The target is an Hpt domain-containing protein from Thalassomonas.

Target sequence: MLDLYMQQSRLYLDEISAAVTEDSQDKWQDRCHKMKGAAGSIGLKQLHAKLVVAEKFTEGQNQKRQLLTEILALNDSAVAAFKSWLEQL

Starting nanobody, numbered sequentially along the chain: QVQLQESGGGLVQAGGSLRLSCAASERIPTIKGVGWFRQAPGREREFLAQINWDSGKAYYAESVKDRTTISRDNAKNTVYLEMNNLNADDTGIYFCAAGIFIDVTLPSEYAYWGQGTQVTVSS

Co-folded model of the target and the binder:
Amino acid sequence: MLDLYMQQSRLYLDEISAAVTEDSQDKWQDRCHKMKGAAGSIGLKQLHAKLVVAEKFTEGQNQKRQLLTEILALNDSAVAAFKSWLEQL
Amino acid sequence: QVQLQESGGGLVQAGGSLRLSCAASERIPTIKGVGWFRQAPGREREFLAQINWDSGKAYYAESVKDRTTISRDNAKNTVYLEMNNLNADDTGIYFCAAGIFIDVTLPSEYAYWGQGTQVTVSS
Repeated sequence: MLDLYMQQSRLYLDEISAAVTEDSQDKWQDRCHKMKGAAGSIGLKQLHAKLVVAEKFTEGQNQKRQLLTEILALNDSAVAAFKSWLEQL
Repeated sequence: QVQLQESGGGLVQAGGSLRLSCAASERIPTIKGVGWFRQAPGREREFLAQINWDSGKAYYAESVKDRTTISRDNAKNTVYLEMNNLNADDTGIYFCAAGIFIDVTLPSEYAYWGQGTQVTVSS
């Protein structure tokens, strides 16, 4: 489950970054929505909450680059924490 | 989780050169740009250069492009910064940073940061 999430989230993050570069609100919303669903399905609550805000975000490219940068860092931390928790079981 | 470690800082004579290294603990597929910033005392972080991790293309701040080179060694997961003809204004903490965007110059556009390495230029 975590391995599938890691593969999916990498693809979504790449597509979200492309949406920023293309200045495409439709693509931004669609890909944020998909990543939100993936994060929610494995219980990454803080990341899921961030993506709820991101999906509705309509400000410009500069602000979206900053927001996606935050999401990238939060995803890495969430995955690392989840891996660490699994190793302790 | 990627960790960035700068090295190569220290005391340098005015007119001299620096060569800094930034070693990444692992290759992360979503990282596209790796860059260098510096921060002089009491100032904001200043963008110096970025290299596209995949292509090797470099992007430089205008203020330093004539004396600065950024390069990479993918086998070692390492990025290098060389800067020549140093002066007192080059004194500061030099940071390595990485993120998902290329050709970006703002610190808020980079997700991963090293601890920084001090460079001090003496006369």

All structures and outcomes here are computed, and none has been confirmed by experiment.

## Mutant 1: E109→R

Given E109→R in the nanobody's CDR3, predicted binding drops sharply. E109 forms a salt bridge with the target's R65 and a backbone hydrogen bond with its T69, whereas the mutant has no reliable docked position. Arginine probably turns an attraction into a repulsion. The starting design remains the template, the best design so far and the one on which substitutions are made.

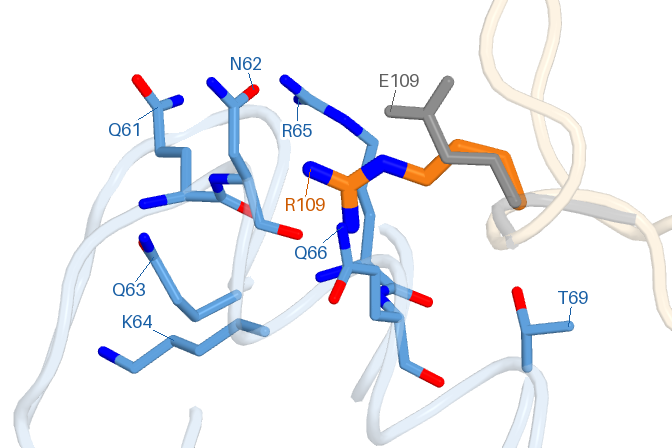
E109→R overlaid on the template's pose near target R65, Q66 and T69, with the old side chain gray, the new one orange and target residues blue. These views use one predicted model apiece and draw its polar contacts as dashes; the text follows the consensus of the predictions, so the two can differ.

## Mutant 2: S108→Q

The effect of S108→Q on predicted target engagement is negligible. In CDR3, serine touches and hydrogen-bonds to the target's Q66, while glutamine keeps only the touch. The binder's T30 also reaches target L13. Either the hydrogen bond matters little or the changes offset each other, and the template stays.

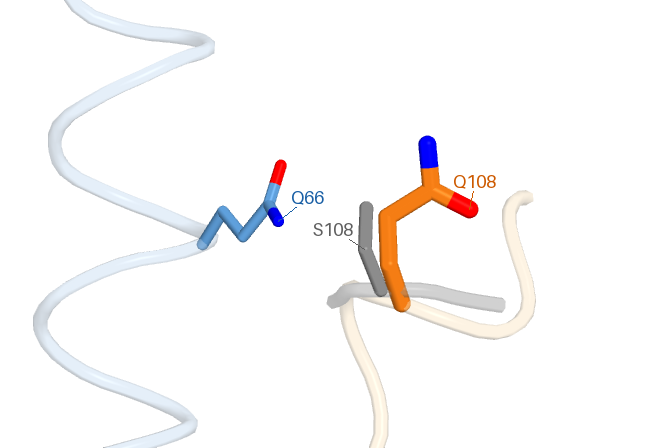
S108→Q beside target Q66.

## Mutant 3: I100→S/Y112→N

With I100→S/Y112→N, the binder is expected to bind much less avidly. Both positions are in CDR3: I100 rests against target L13, S17 and L72, and Y112 against L72 and D76. With smaller, polar replacements, no convincing complex emerges. Lost hydrophobic cover for the target's leucines is a likely cause, though the blame cannot be divided.

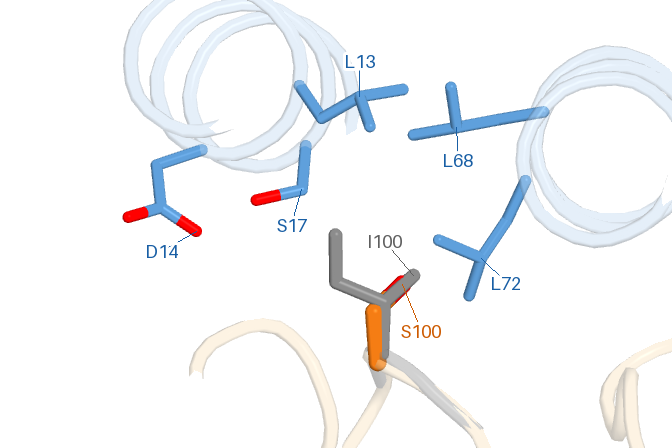
I100→S overlaid on the template's pose near target L13, S17 and L72.

## Mutant 4: S108→L/Y112→F

Think of S108→L/Y112→F as an upgrade to predicted binding. Leucine lies against target Q66 without serine's hydrogen bond. Phenylalanine keeps tyrosine's contacts with target L72 and D76 and adds A73. Target D76 also gains a backbone hydrogen bond with the binder's V2, although it now sits near the binder's similarly charged E26.

This mutant alone cannot say which substitution helps. Both carry forward into the new template.

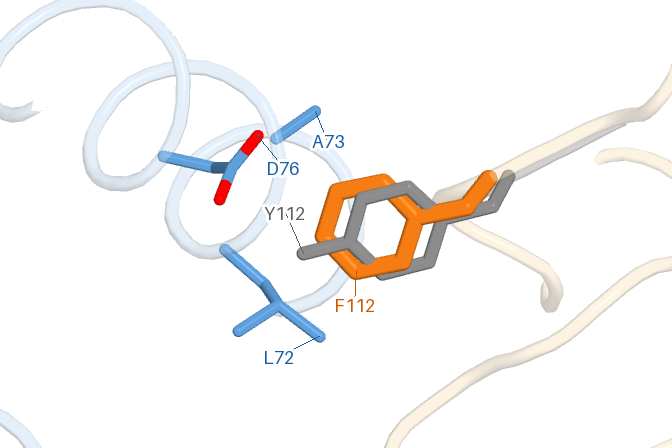
Y112→F against target L72, A73 and D76.

## Mutant 5: F112→Y

Under the reversion F112→Y, the modelled interaction weakens. Tyrosine still meets target L72 and D76 but loses A73. Since L108 is unchanged, this isolates the hydroxyl group, and suggests that a plain aromatic ring sits better against the small, nonpolar alanine. The template keeps F112.

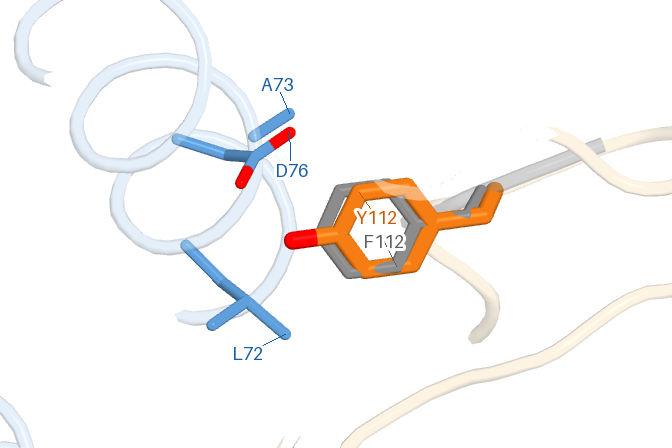
F112→Y beside target L72, A73 and D76.

## Mutant 6: P29→L/F112→Q

Given P29→L/F112→Q, computed binding falls steeply. In the template, P29 in CDR1 leans on target R10, and F112 covers target L72, A73 and D76. The mutant cannot be placed with confidence. Leucine may loosen a loop that proline stiffens, and glutamine lacks the ring's hydrophobic face, so either could be responsible.

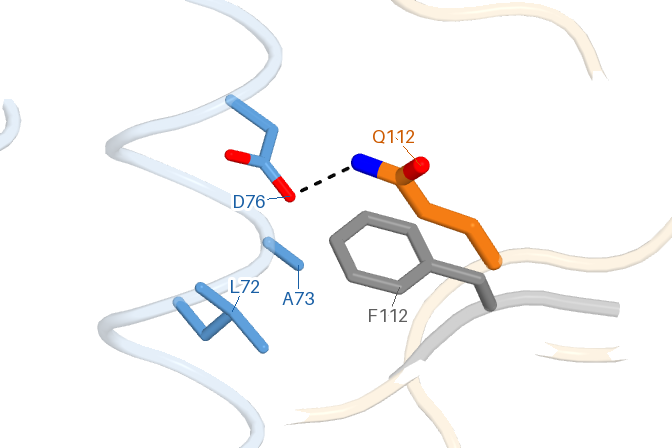
F112→Q near target L72, A73 and D76.

## Mutant 7: F101→Q

F101→Q has a strongly negative effect on predicted engagement. This CDR3 phenylalanine nestles among target S17, V20, R65 and L68, and with glutamine the binding mode becomes uncertain. Valine, leucine and the aliphatic stem of arginine offer a largely greasy surface, which an amide probably covers poorly.

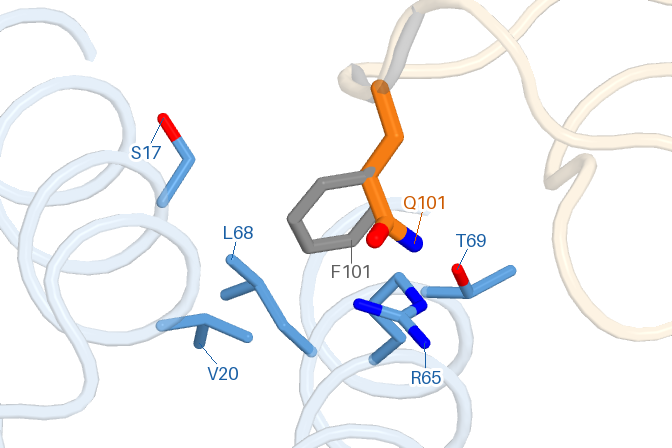
F101→Q overlaid on the template's pose among target S17, V20, R65 and L68.

## Mutant 8: T30→R/I100→L

With T30→R/I100→L, the binder is predicted to hold the target less tightly. In CDR1, T30 touches target R10 and L13. Arginine stays on R10, hydrogen-bonds to its backbone and reaches D14, but gives up L13.

Meanwhile, I100 spans target L13, S17, L68 and L72, of which leucine retains only L68 and L72. The binder's F112 also slips off target A73. The lost packing may outweigh the new polar contact, and neither substitution is kept.

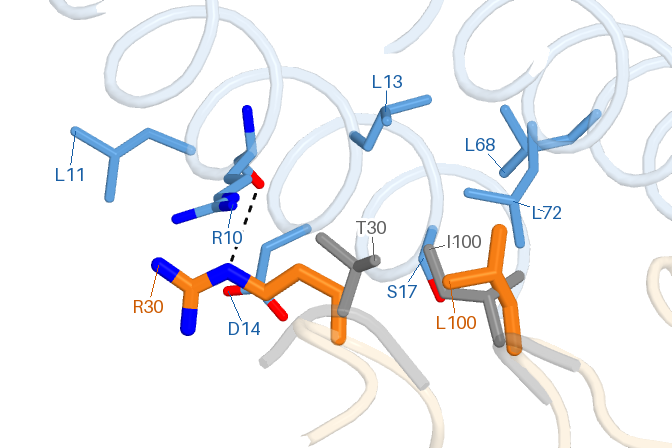
T30→R/I100→L near target R10, L13, D14, S17, L68 and L72.

## Mutant 9: L108→S

The reversion L108→S counts as an upgrade to modelled binding. Both residues simply touch target Q66, and serine does not regain its original hydrogen bond, so the contacts do not explain the gain.

This mutant becomes the template. It differs from the starting design only by Y112→F, so the earlier improvement appears to belong to phenylalanine, with leucine a passenger.

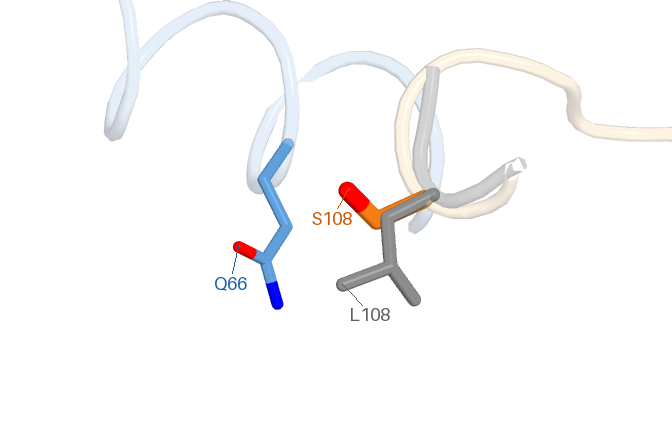
L108→S beside target Q66.

## Mutant 10: I100→L

With I100→L on its own, the predicted interaction is badly undermined. As before, leucine keeps target L68 and L72 but lets go of L13 and S17. The two side chains are isomers, so the difference is probably shape: isoleucine branches closer to the backbone, which seems to let it bridge both parts of this patch.

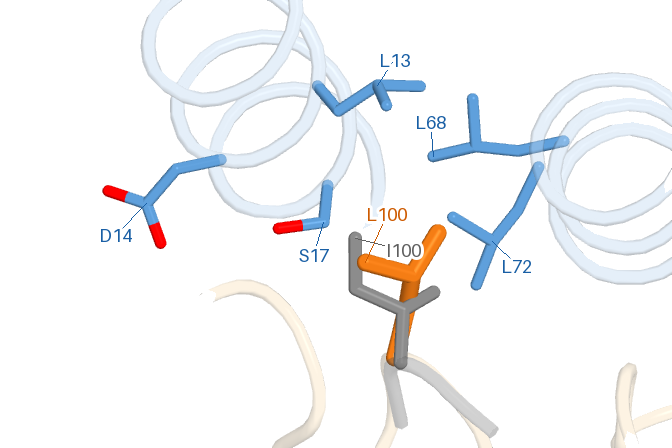
I100→L among target L13, S17, L68 and L72.

## Mutant 11: F112→R

Given F112→R, predicted binding drops a long way. Arginine might look like a partner for the target's D76, but no dependable arrangement replaces the ring's fit against L72, A73 and D76. The site apparently values a nonpolar face above a complementary charge.

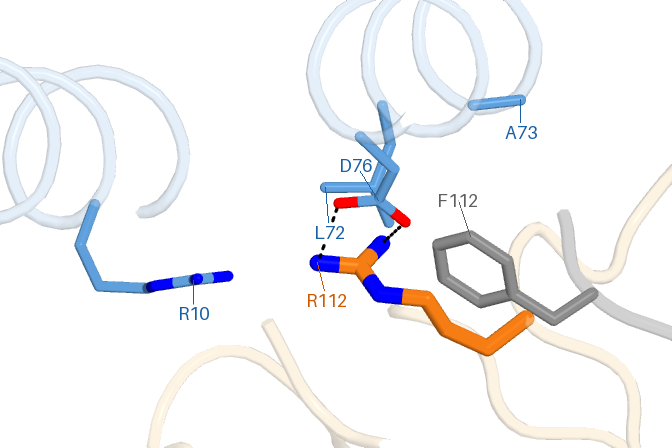
F112→R near target R10, L72, A73 and D76.

## Mutant 12: P29→Q/F112→S

The effect of P29→Q/F112→S on computed engagement is a large loss. The substitutions remove the proline beside target R10 and the ring over target L72, A73 and D76, and the docking becomes unreliable. The result fits the other polar replacements at binder position 112, but leaves proline's own contribution unresolved.

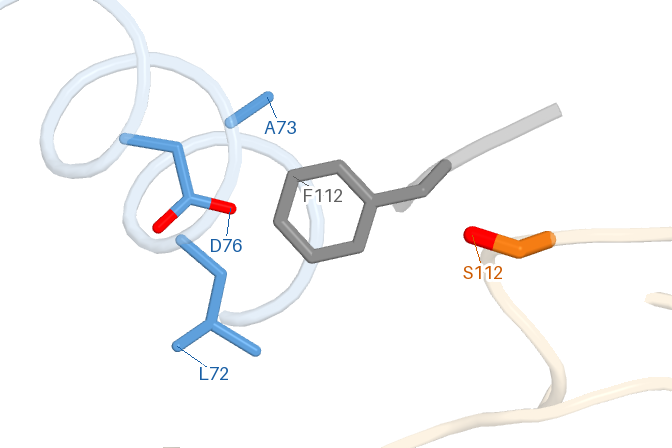
F112→S near target L72, A73 and D76.

## Mutant 13: Y110→L/A111→I

With Y110→L/A111→I, the binder is expected to bind far more weakly. In CDR3, Y110 only grazes target T69, while A111 sits against target L72 and A73. The mutant yields no trustworthy complex. Isoleucine may be too bulky for alanine's space, or tyrosine may support the loop's shape, and this pair cannot separate the two ideas.

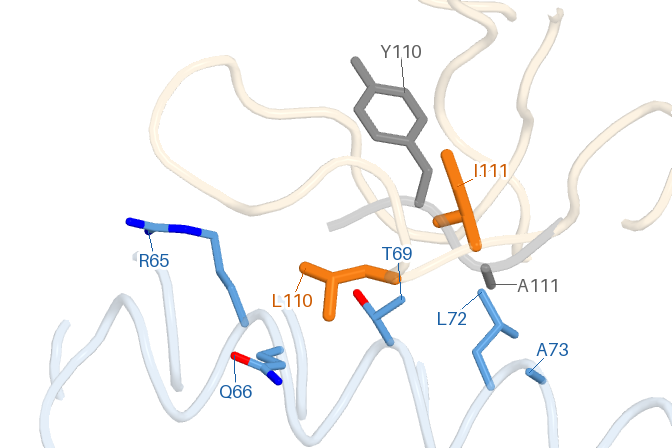
Y110→L/A111→I overlaid on the template's pose near target T69, L72 and A73.

## Mutant 14: S108→H/F112→Y

Think of S108→H/F112→Y as a major downgrade to predicted binding. Histidine touches target Q66 as serine does, while tyrosine again loses target A73. The binder's A111 also leaves A73, and its V2 loses the backbone hydrogen bond to target D76. Tyrosine has already proved costly alone, but histidine's share is unknown.

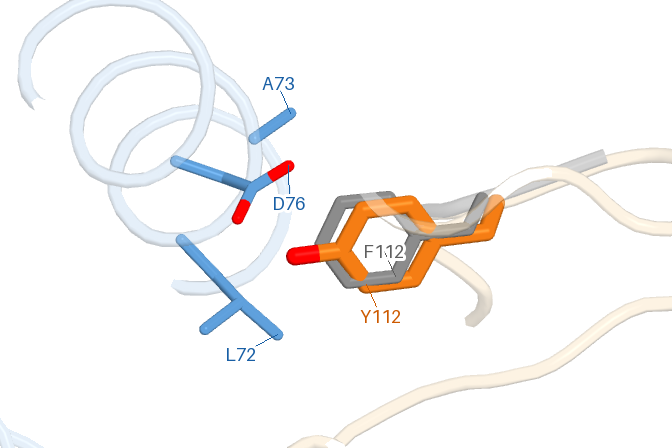
F112→Y beside target L72, A73 and D76.

## Mutant 15: F101→W

F101→W greatly weakens the modelled interaction. Tryptophan keeps the contacts with target S17, V20, R65 and L68, and even adds hydrogen bonds to T69 and the backbone of R65. However, the binder's neighboring I100 comes away from target L68 and L72. The larger ring seems to win its polar contacts at the expense of more valuable packing next door.

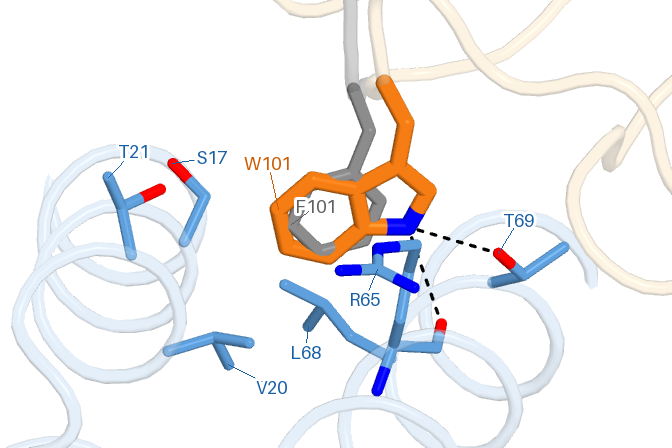
F101→W among target S17, V20, R65, L68 and T69.

## Mutant 16: E109→Y

Given E109→Y, predicted binding falls sharply. Tyrosine cannot reproduce glutamate's salt bridge with target R65, and the mutant finds no well-defined position on the target. Since a neutral residue fares poorly here just as a positive one does, the missing negative charge is a likely common cause.

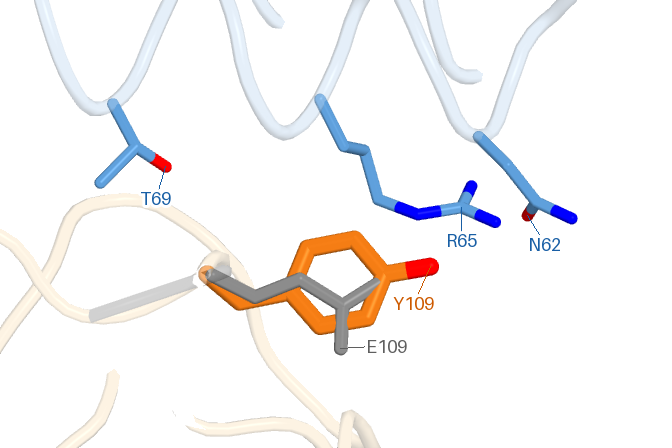
E109→Y overlaid on the template's pose near target N62, R65 and T69.

## What this target wants

The best design overall is mutant 9, which carries only Y112→F. It has a confidently modelled interface and is predicted to bind far better than the starting design.

Final sequence: QVQLQESGGGLVQAGGSLRLSCAASERIPTIKGVGWFRQAPGREREFLAQINWDSGKAYYAESVKDRTTISRDNAKNTVYLEMNNLNADDTGIYFCAAGIFIDVTLPSEYAFWGQGTQVTVSS

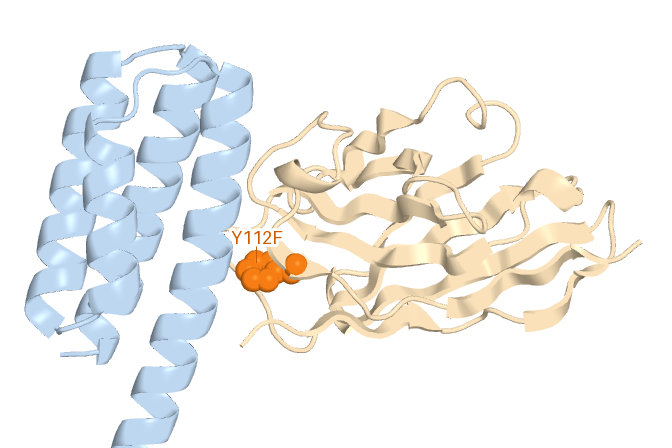
The final complex, with the target pale blue, the binder pale orange and the substituted side chain, F112, as orange spheres.

The predictions favor a CDR3 that lays precisely shaped hydrophobic side chains across the target's helices. Binder position 100 prefers isoleucine, spanning target L13, S17, L68 and L72. Position 101 prefers phenylalanine against S17, V20, R65 and L68, and position 112 prefers phenylalanine over L72, A73 and D76. Alongside them, glutamate at position 109 pairs with target R65.

Position 108 looks less demanding: serine beats leucine, and glutamine does about as well as serine. The binder's P29, T30, Y110 and A111 are sensible to keep, though they were only changed in pairs. In the final model, its K32 also forms a salt bridge with target D14, and its first residues meet target D76, but those contacts are untested.

The predictions argue against losing the acid at 109 or putting polar or charged side chains on the hydrophobic anchors. Even the close relatives I100→L, F101→W and F112→Y lower predicted binding, and extra hydrogen bonds do not appear to make up for disturbed packing.